# Interface substitutions in a minibinder against the HopJ type III effector protein

The target was the bacterial HopJ type III effector protein.

Target sequence: MNTQQYLDRIKSSVQMNFIDFIQMIQEDYEFSNIAFENNGLFNSKEENQGSAKVFCFGLMHSLSKDEALRCFGEHYHSVLDSPENHSSHLNIRNFMHGGWEGVLINSKALKIK

Starting minibinder sequence: NPLSDDEQLPPAIRAAYRRLRREAYAVLDRMKSGEERNRFLAAVLEILRRLSGVSSSQAKNDI

Here is the predicted structure of the unmutated complex.
Amino acid sequence: MNTQQYLDRIKSSVQMNFIDFIQMIQEDYEFSNIAFENNGLFNSKEENQGSAKVFCFGLMHSLSKDEALRCFGEHYHSVLDSPENHSSHLNIRNFMHGGWEGVLINSKALKIK
Amino acid sequence: NPLSDDEQLPPAIRAAYRRLRREAYAVLDRMKSGEERNRFLAAVLEILRRLSGVSSSQAKNDI
Repeated sequence: MNTQQYLDRIKSSVQMNFIDFIQMIQEDYEFSNIAFENNGLFNSKEENQGSAKVFCFGLMHSLSKDEALRCFGEHYHSVLDSPENHSSHLNIRNFMHGGWEGVLINSKALKIK
Repeated sequence: NPLSDDEQLPPAIRAAYRRLRREAYAVLDRMKSGEERNRFLAAVLEILRRLSGVSSSQAKNDI
């Protein structure tokens, strides 16, 4: 699935799996692992690079908070199903509450091929 | 939630945090080198970490 097809589905609220996002990124982009901060959660370049890709992609394509959350696929739904959990998927949980204003990331780590 | 505006940090610190993020994006936009951008961001992240008082690293097995 290419970028435009993926964007059309996310913007139409079609339910996607996280592997669909990762495969689209691998097909159409080059990505360099990076450190980033998300609403108080600090991530090294060795941590949570799936989240880094979602945030870079969302900034590149001007995705809303909800559109970017849909890029997490089943992991976002897992977060919604477990609101009392404070130890897993913290990038999703923090972003869900704080949104784009709390994200600091070098979005140019993601480059179109 | 480590950065609830209502409960975690004084208002002046939260305002400084938001301003530092805004200024960091302005600087990143002017940088040409990916390596230079990453070094700058690492320095900014260290400042933000100290402002927040957070020392924890979370599990690497999240996405």

All structures and binding outcomes described here were predicted by computation, and none was measured in an assay.

## The helices facing target E37 and N106

Round 1 made the substitution R37K in the binder's second helix, where arginine rested against target N106 and K108. Predicted affinity was lower than for the starting design, which remained the baseline. Lysine kept only the N106 contact. Since the charge was unchanged, the reach or flat end group of arginine probably mattered.

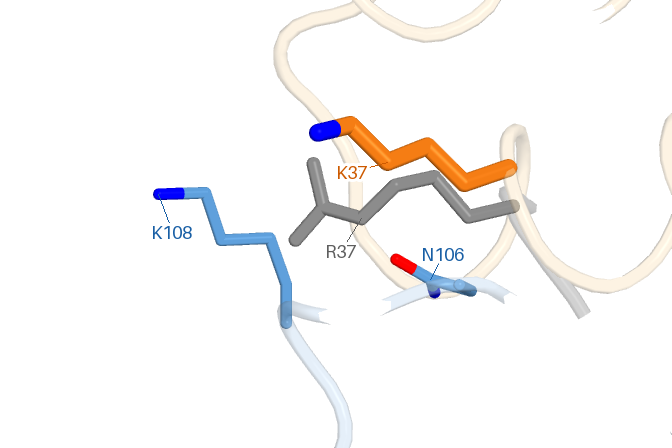
R37K beside target N106 and K108, with the old side chain in gray, the new one in orange and target residues in blue. The close-ups each come from a single predicted structure, whose polar contacts are dashed; the text goes by what most predictions agree on, which may be fewer bonds.

Round 2 tested R21Y/I63K. In the first helix, R21 formed a salt bridge with target E37 and lay against G102 and L104; the binder's terminal I63 contacted target F18, F72 and H75, with a hydrogen bond from its backbone to S51. The variant was expected to be a far weaker binder. It could not be placed reliably on the target, perhaps because it both removed a charge pair and brought a charge to an aromatic patch.

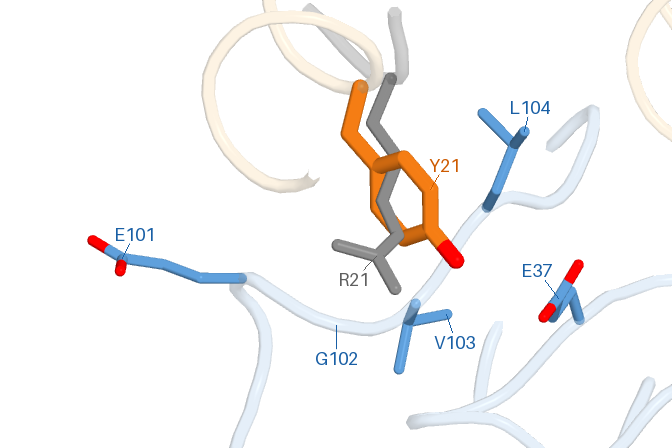
R21Y with target E37, G102 and L104.

Round 3 replaced the same salt-bridging arginine and nonpolar isoleucine with small polar residues, as R21N/I63S. Predicted affinity was again far lower, and the binding mode was uncertain. Excess bulk was therefore an unlikely common explanation, and loss of the original interactions a more plausible one.

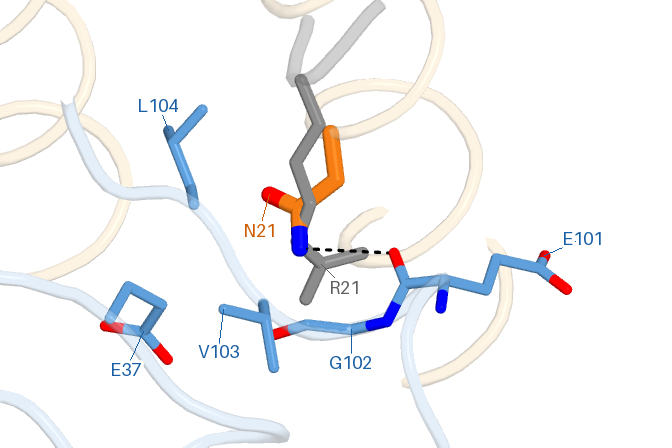
R21N near target E37 and residues E101 to L104.

In round 4, Y17H/R21Y changed two first-helix residues that both touched target E37. Predicted affinity fell far below the baseline, and no dependable arrangement of the complex emerged. Binder I63 was intact this time, so altering the helix face opposite E37 appeared sufficient, although neither substitution was tested alone.

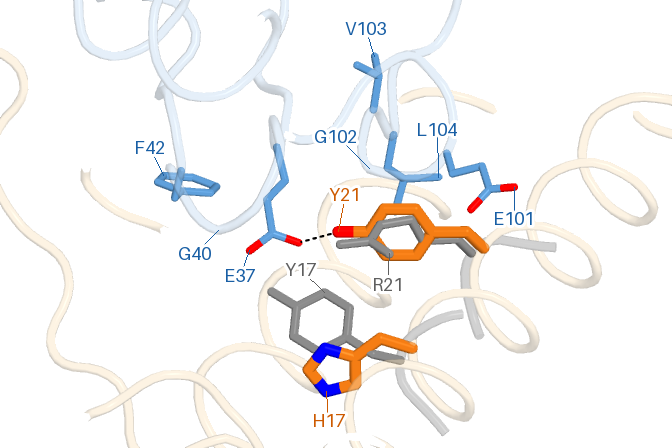
Y17H/R21Y with target E37, F42, G102 and L104.

Round 5 introduced L3I/N38V. L3, in the N-terminal loop, had no persistent partner, whereas N38 in the second helix hydrogen-bonded to target N106. A much weaker binder was predicted. I3 only grazed target N39, and V38 made no lasting contact. The binder's tail rearranged its contacts, and its A24 left target L104. Valine cannot replace the amide's hydrogen bond and is poorly suited to helices, making N38V the likelier cause.

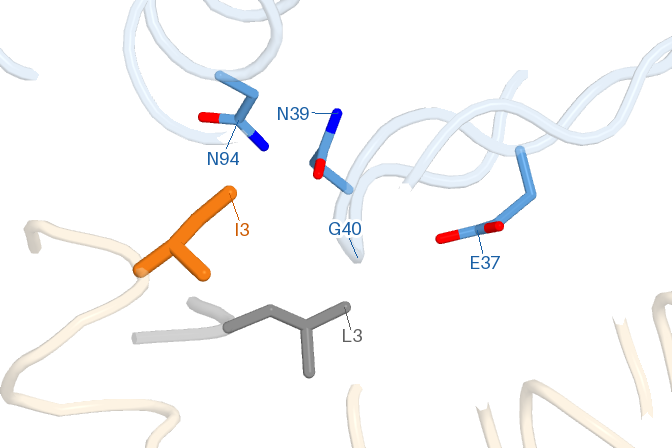
L3I with target E37, N39, G40 and N94.

## The surface around target L104 and the flanking loops

Round 6 made L41V in the second helix, where leucine contacted target L104, I105 and N106. Predicted affinity was higher, and the variant became the baseline. Valine only brushed target A35, L104 and N106, but binder V44 now settled against L104. The shorter side chain may have let the neighbouring turn of the helix sit closer.

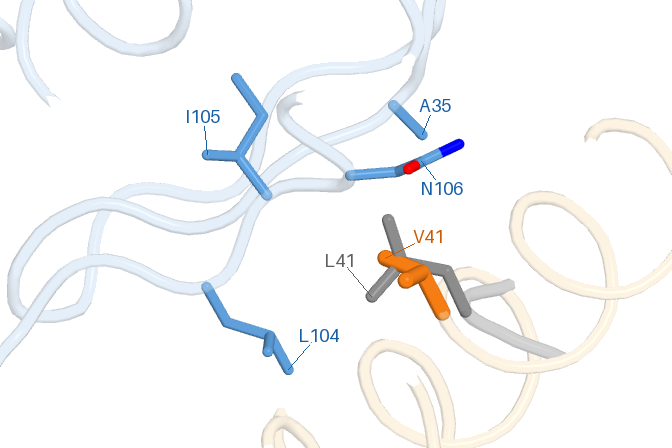
L41V among target A35, L104, I105 and N106.

Round 7 placed P2L/D5H in the N-terminal loop, where P2 lightly touched target H86 and H97 and D5 lay against target G40. Predicted affinity was essentially unchanged, and neither substitution was kept. L2 made fuller contact with H86 and H5 stayed on G40, suggesting that these positions tolerated quite different side chains.

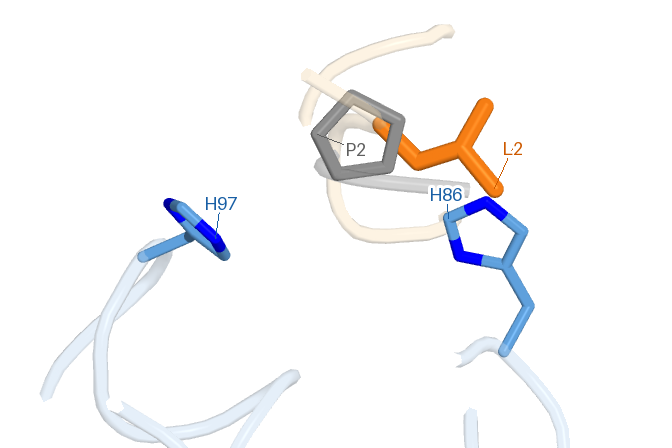
P2L beside target H86 and H97.

Round 8 combined D5V, at that G40 contact, with Y25R in the first helix. Y25 had leaned on target V103 and L104 and hydrogen-bonded to the backbone of V103 and I105. D5V/Y25R was expected to be a stronger binder and was carried forward with L41V. V5 still touched G40, while R25 bonded to the backbone of target E101 and V103. Binder Y17 gained a hydrogen bond to target E37 and binder L48 a contact with it, although L45 parted from target L104. Arginine is a good donor to backbone carbonyls, which may explain the gain, but its share was not isolated.

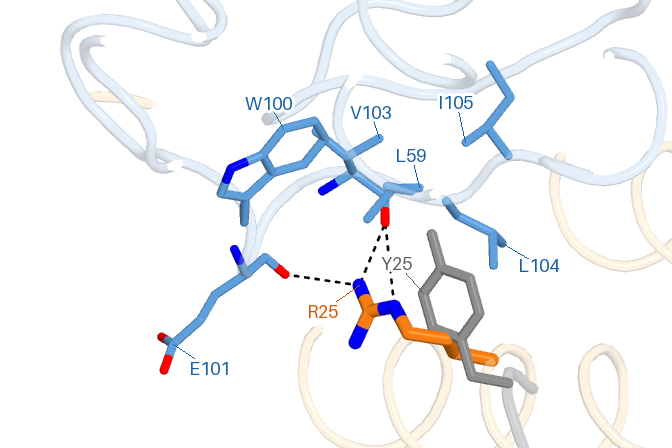
Y25R with target W100, E101, V103, L104 and I105.

Round 9 tested L28Y/D62P. L28 in the first helix touched target N106, and D62 in the tail touched target H89. Predicted affinity was far lower. Y28 retained its contact and added hydrogen bonds to target N106 and the S107 backbone, while P62 merely skimmed target N48. Among other shifts, binder A24 lost target L104 and binder L48 lost target E37. The larger ring may have displaced the helices, or proline may have misdirected the tail.

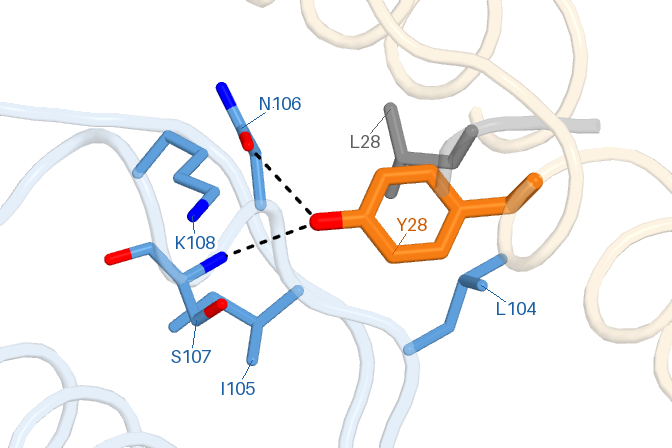
L28Y along target residues L104 to K108.

In round 10, E7N/Y17R altered a loop residue in marginal contact with target H97 and the tyrosine bonded to target E37. Predicted affinity stayed about level, so the baseline stood. N7 had no stable partner, and R17 formed a salt bridge with E37. The binder's loop gained contacts with target N39, but its D6 came close to E37, and that repulsion may have offset the new charge pair.

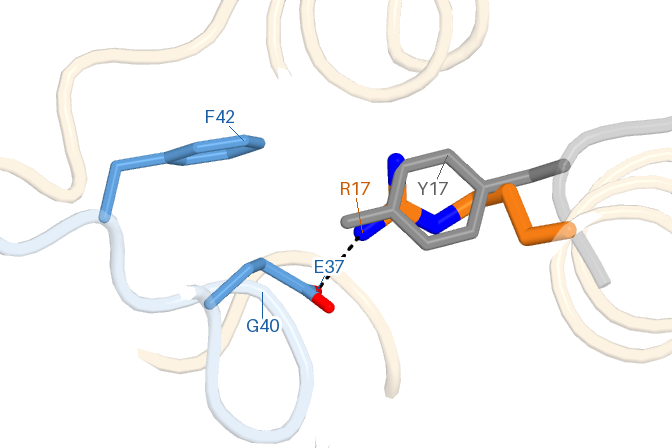
Y17R with target E37, G40 and F42.

## Helix contacts with target F42 and residues E101 to N106

Round 11 introduced R25E/R49Q. R25 bonded to the target backbone at E101 and V103, and R49 in the second helix lay on target F42. The variant was expected to be a much weaker binder, and its position on the target was unresolved. Glutamate cannot donate hydrogen bonds to carbonyls and might have been repelled by E101, though the change opposite F42 could also have contributed.

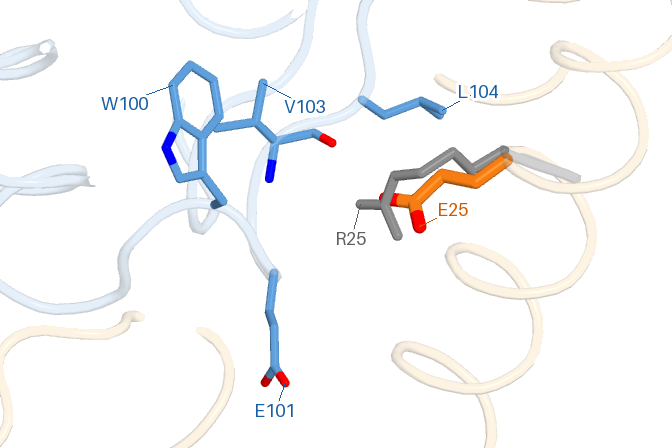
R25E, overlaid on the earlier design's pose, with target W100, E101, V103 and L104.

Round 12 tested R21Y/L48W. In this baseline, R21 paired with target E37, bonded to the E101 backbone and touched G102, while L48 in the second helix contacted target E37 and F42. Predicted affinity was far lower, with no trustworthy model of the complex. The result again implicated R21, although tryptophan may also have been too large for its site.

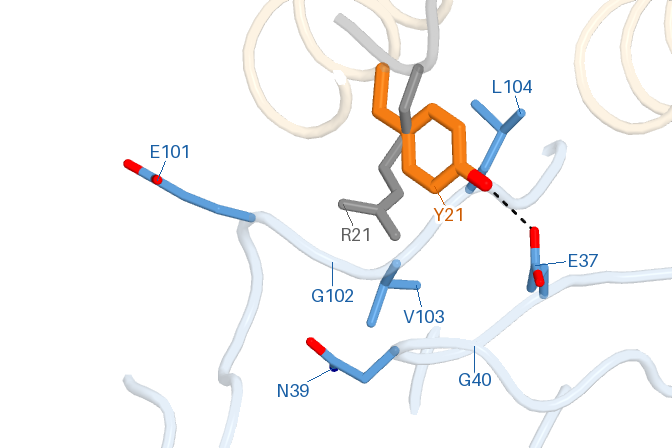
R21Y with target E37, E101 and G102.

Round 13 made L3Q/L45F. L3 only grazed target H97, whereas L45 in the second helix sat against target A35, F36, E37 and F42. Predicted affinity dropped sharply. Q3 had no regular contact; F45 kept all of leucine's partners and added target L104, but binder L48 lost its contact with E37. The aromatic ring may have propped the helix away from the target's strands despite reaching further across them.

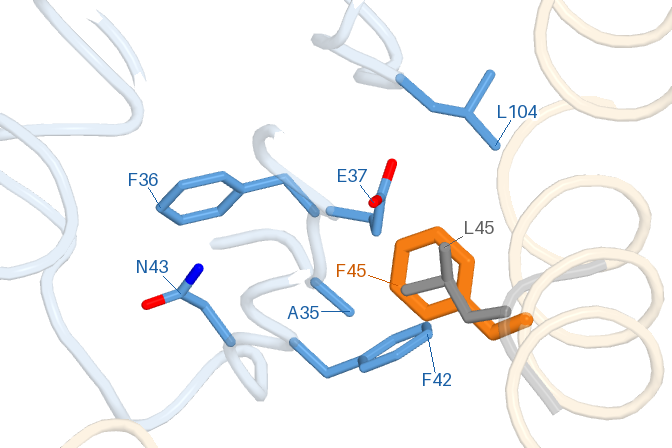
L45F among target A35, F36, E37, F42 and L104.

Round 14 made the single substitution L28E at the leucine adjoining target N106. A far weaker binder was predicted, and no reliable placement was found. The position probably needed a nonpolar side chain, since a carboxylate is costly to shield from water without a positive partner.

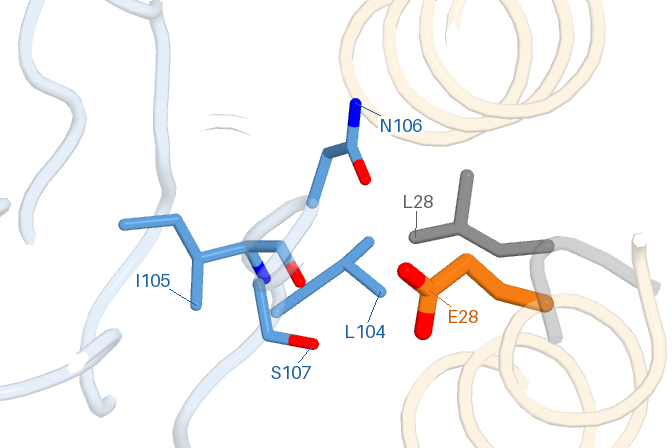
L28E beside target L104, I105, N106 and S107.

Round 15 repeated that substitution as E7M/L28E, also replacing the loop glutamate near target H97. Predicted affinity was far below the baseline here too. M7 found no lasting partner, and E28 made only glancing contact with target I105, N106 and S107. Despite some gains elsewhere, binder R37 lost a hydrogen bond to N106 and binder L48 left target E37. Removing a distant negative charge apparently could not compensate for adding one here.

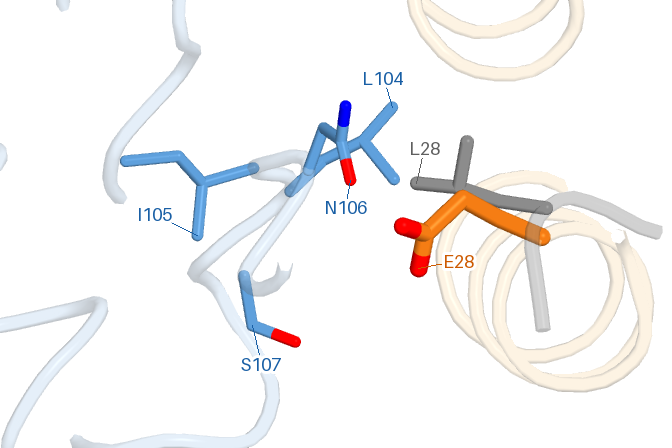
L28E, from E7M/L28E, with target residues L104 to S107.

Round 16 applied R21K/L48P to the arginine paired with target E37 and the leucine resting on target E37 and F42. The variant was expected to be a far weaker binder. K21 preserved the salt bridge and bonded to the target G102 backbone, while P48 touched only F42. Binder A24 and L45 lost target L104 and A35, respectively. Distortion of the second helix by proline was a likely cause, though lysine was not shown to be an adequate replacement.

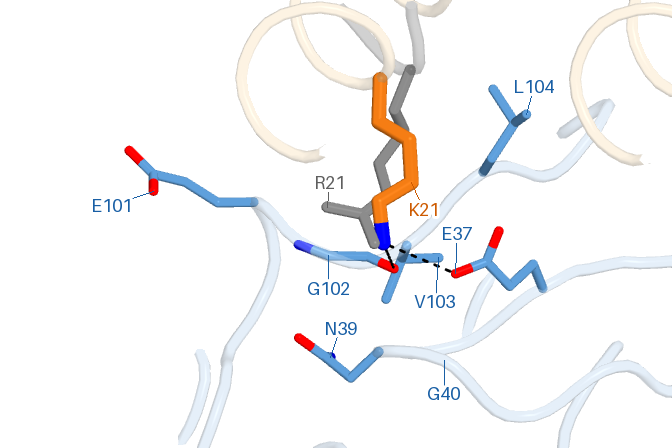
R21K with target E37, E101, G102 and L104.

## The edge near target A109 and K111

Round 17 tested P2S/G34H. P2 lay against target H86, and G34, early in the second helix, scarcely reached target N106. Predicted affinity was about the same, and the pair was not retained. S2 brushed target H86 and N94, H34 bonded to N106 and contacted target A109, and binder Y17 met target F42. The added contacts brought no clear benefit, for reasons the structure left open.

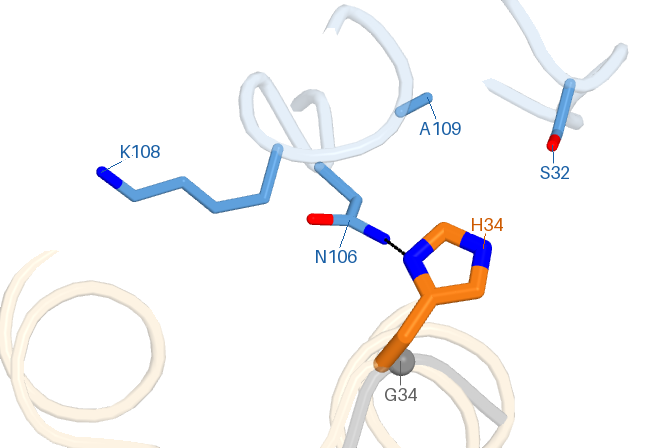
G34H with target S32, N106, K108 and A109.

Round 18 introduced Y17K/G34D, replacing the tyrosine bonded to target E37 and the same glycine near N106. Predicted affinity was higher, and both substitutions were kept. K17 formed a salt bridge with E37, and D34 formed one with target K111. Binder S4 and V5 gained contacts with target N94, although binder D6 approached the like-charged E37 and binder L48 drew away from it. Because the similar bridge in round 10 had brought no net gain, D34 was plausibly the larger contributor, but no variant isolated it.

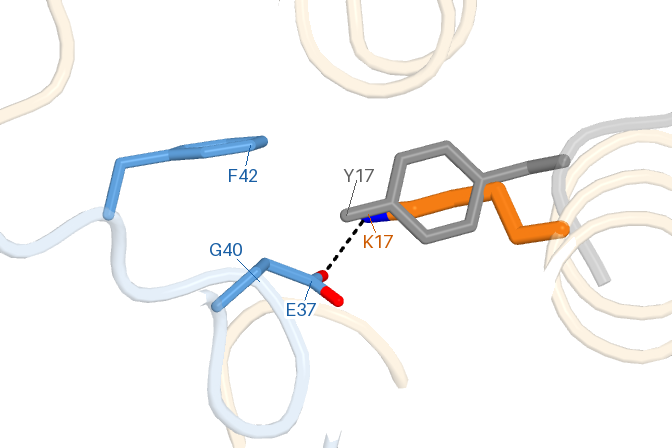
Y17K with target E37, G40 and F42.

## The interface as a whole

The best design of the series carried D5V/Y17K/Y25R/G34D/L41V. Its predicted affinity was far higher than that of the starting design, and its interface was modelled with confidence.

Final sequence: NPLSVDEQLPPAIRAAKRRLRREARAVLDRMKSDEERNRFVAAVLEILRRLSGVSSSQAKNDI

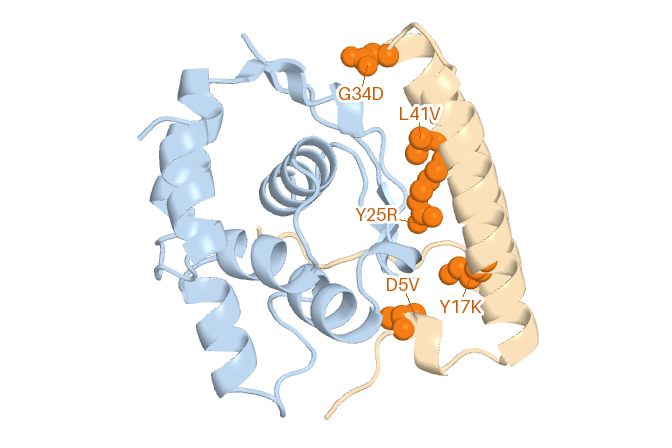
The final complex, with the target in pale blue, the binder in pale orange and the side chains that differ from the start as orange spheres.

On the binder's first helix, the predictions favored long, positive side chains: K17 opposite target E37, R21 bridging target E37 and E101, and R25 bonding to the target backbone at W100, E101 and V103. Every variant lacking R21 had far lower predicted affinity, although each carried another substitution. On the second helix, the favored design set an acid at position 34 against target K111 and kept R37 and N38 as hydrogen-bonding partners for target N106.

Among these polar contacts, the predictions favored aliphatic side chains of modest size: A24 and V44 against target L104, valine over leucine at binder position 41, L45 and L48 against target F42, and leucine at binder position 28. In the tail, I63 lay among target F72, H75, H89 and I92, which suggested keeping a nonpolar residue there. Binder positions 2 and 5 appeared more tolerant.

The clearest things to avoid, each lowering predicted affinity on its own, were glutamate at binder position 28 and lysine at 37. Paired substitutions also argued, less directly, against aromatic residues at 21, 28, 45 or 48, an acid at 25, valine at 38, proline at 48 or 62, and a polar or charged residue at 63.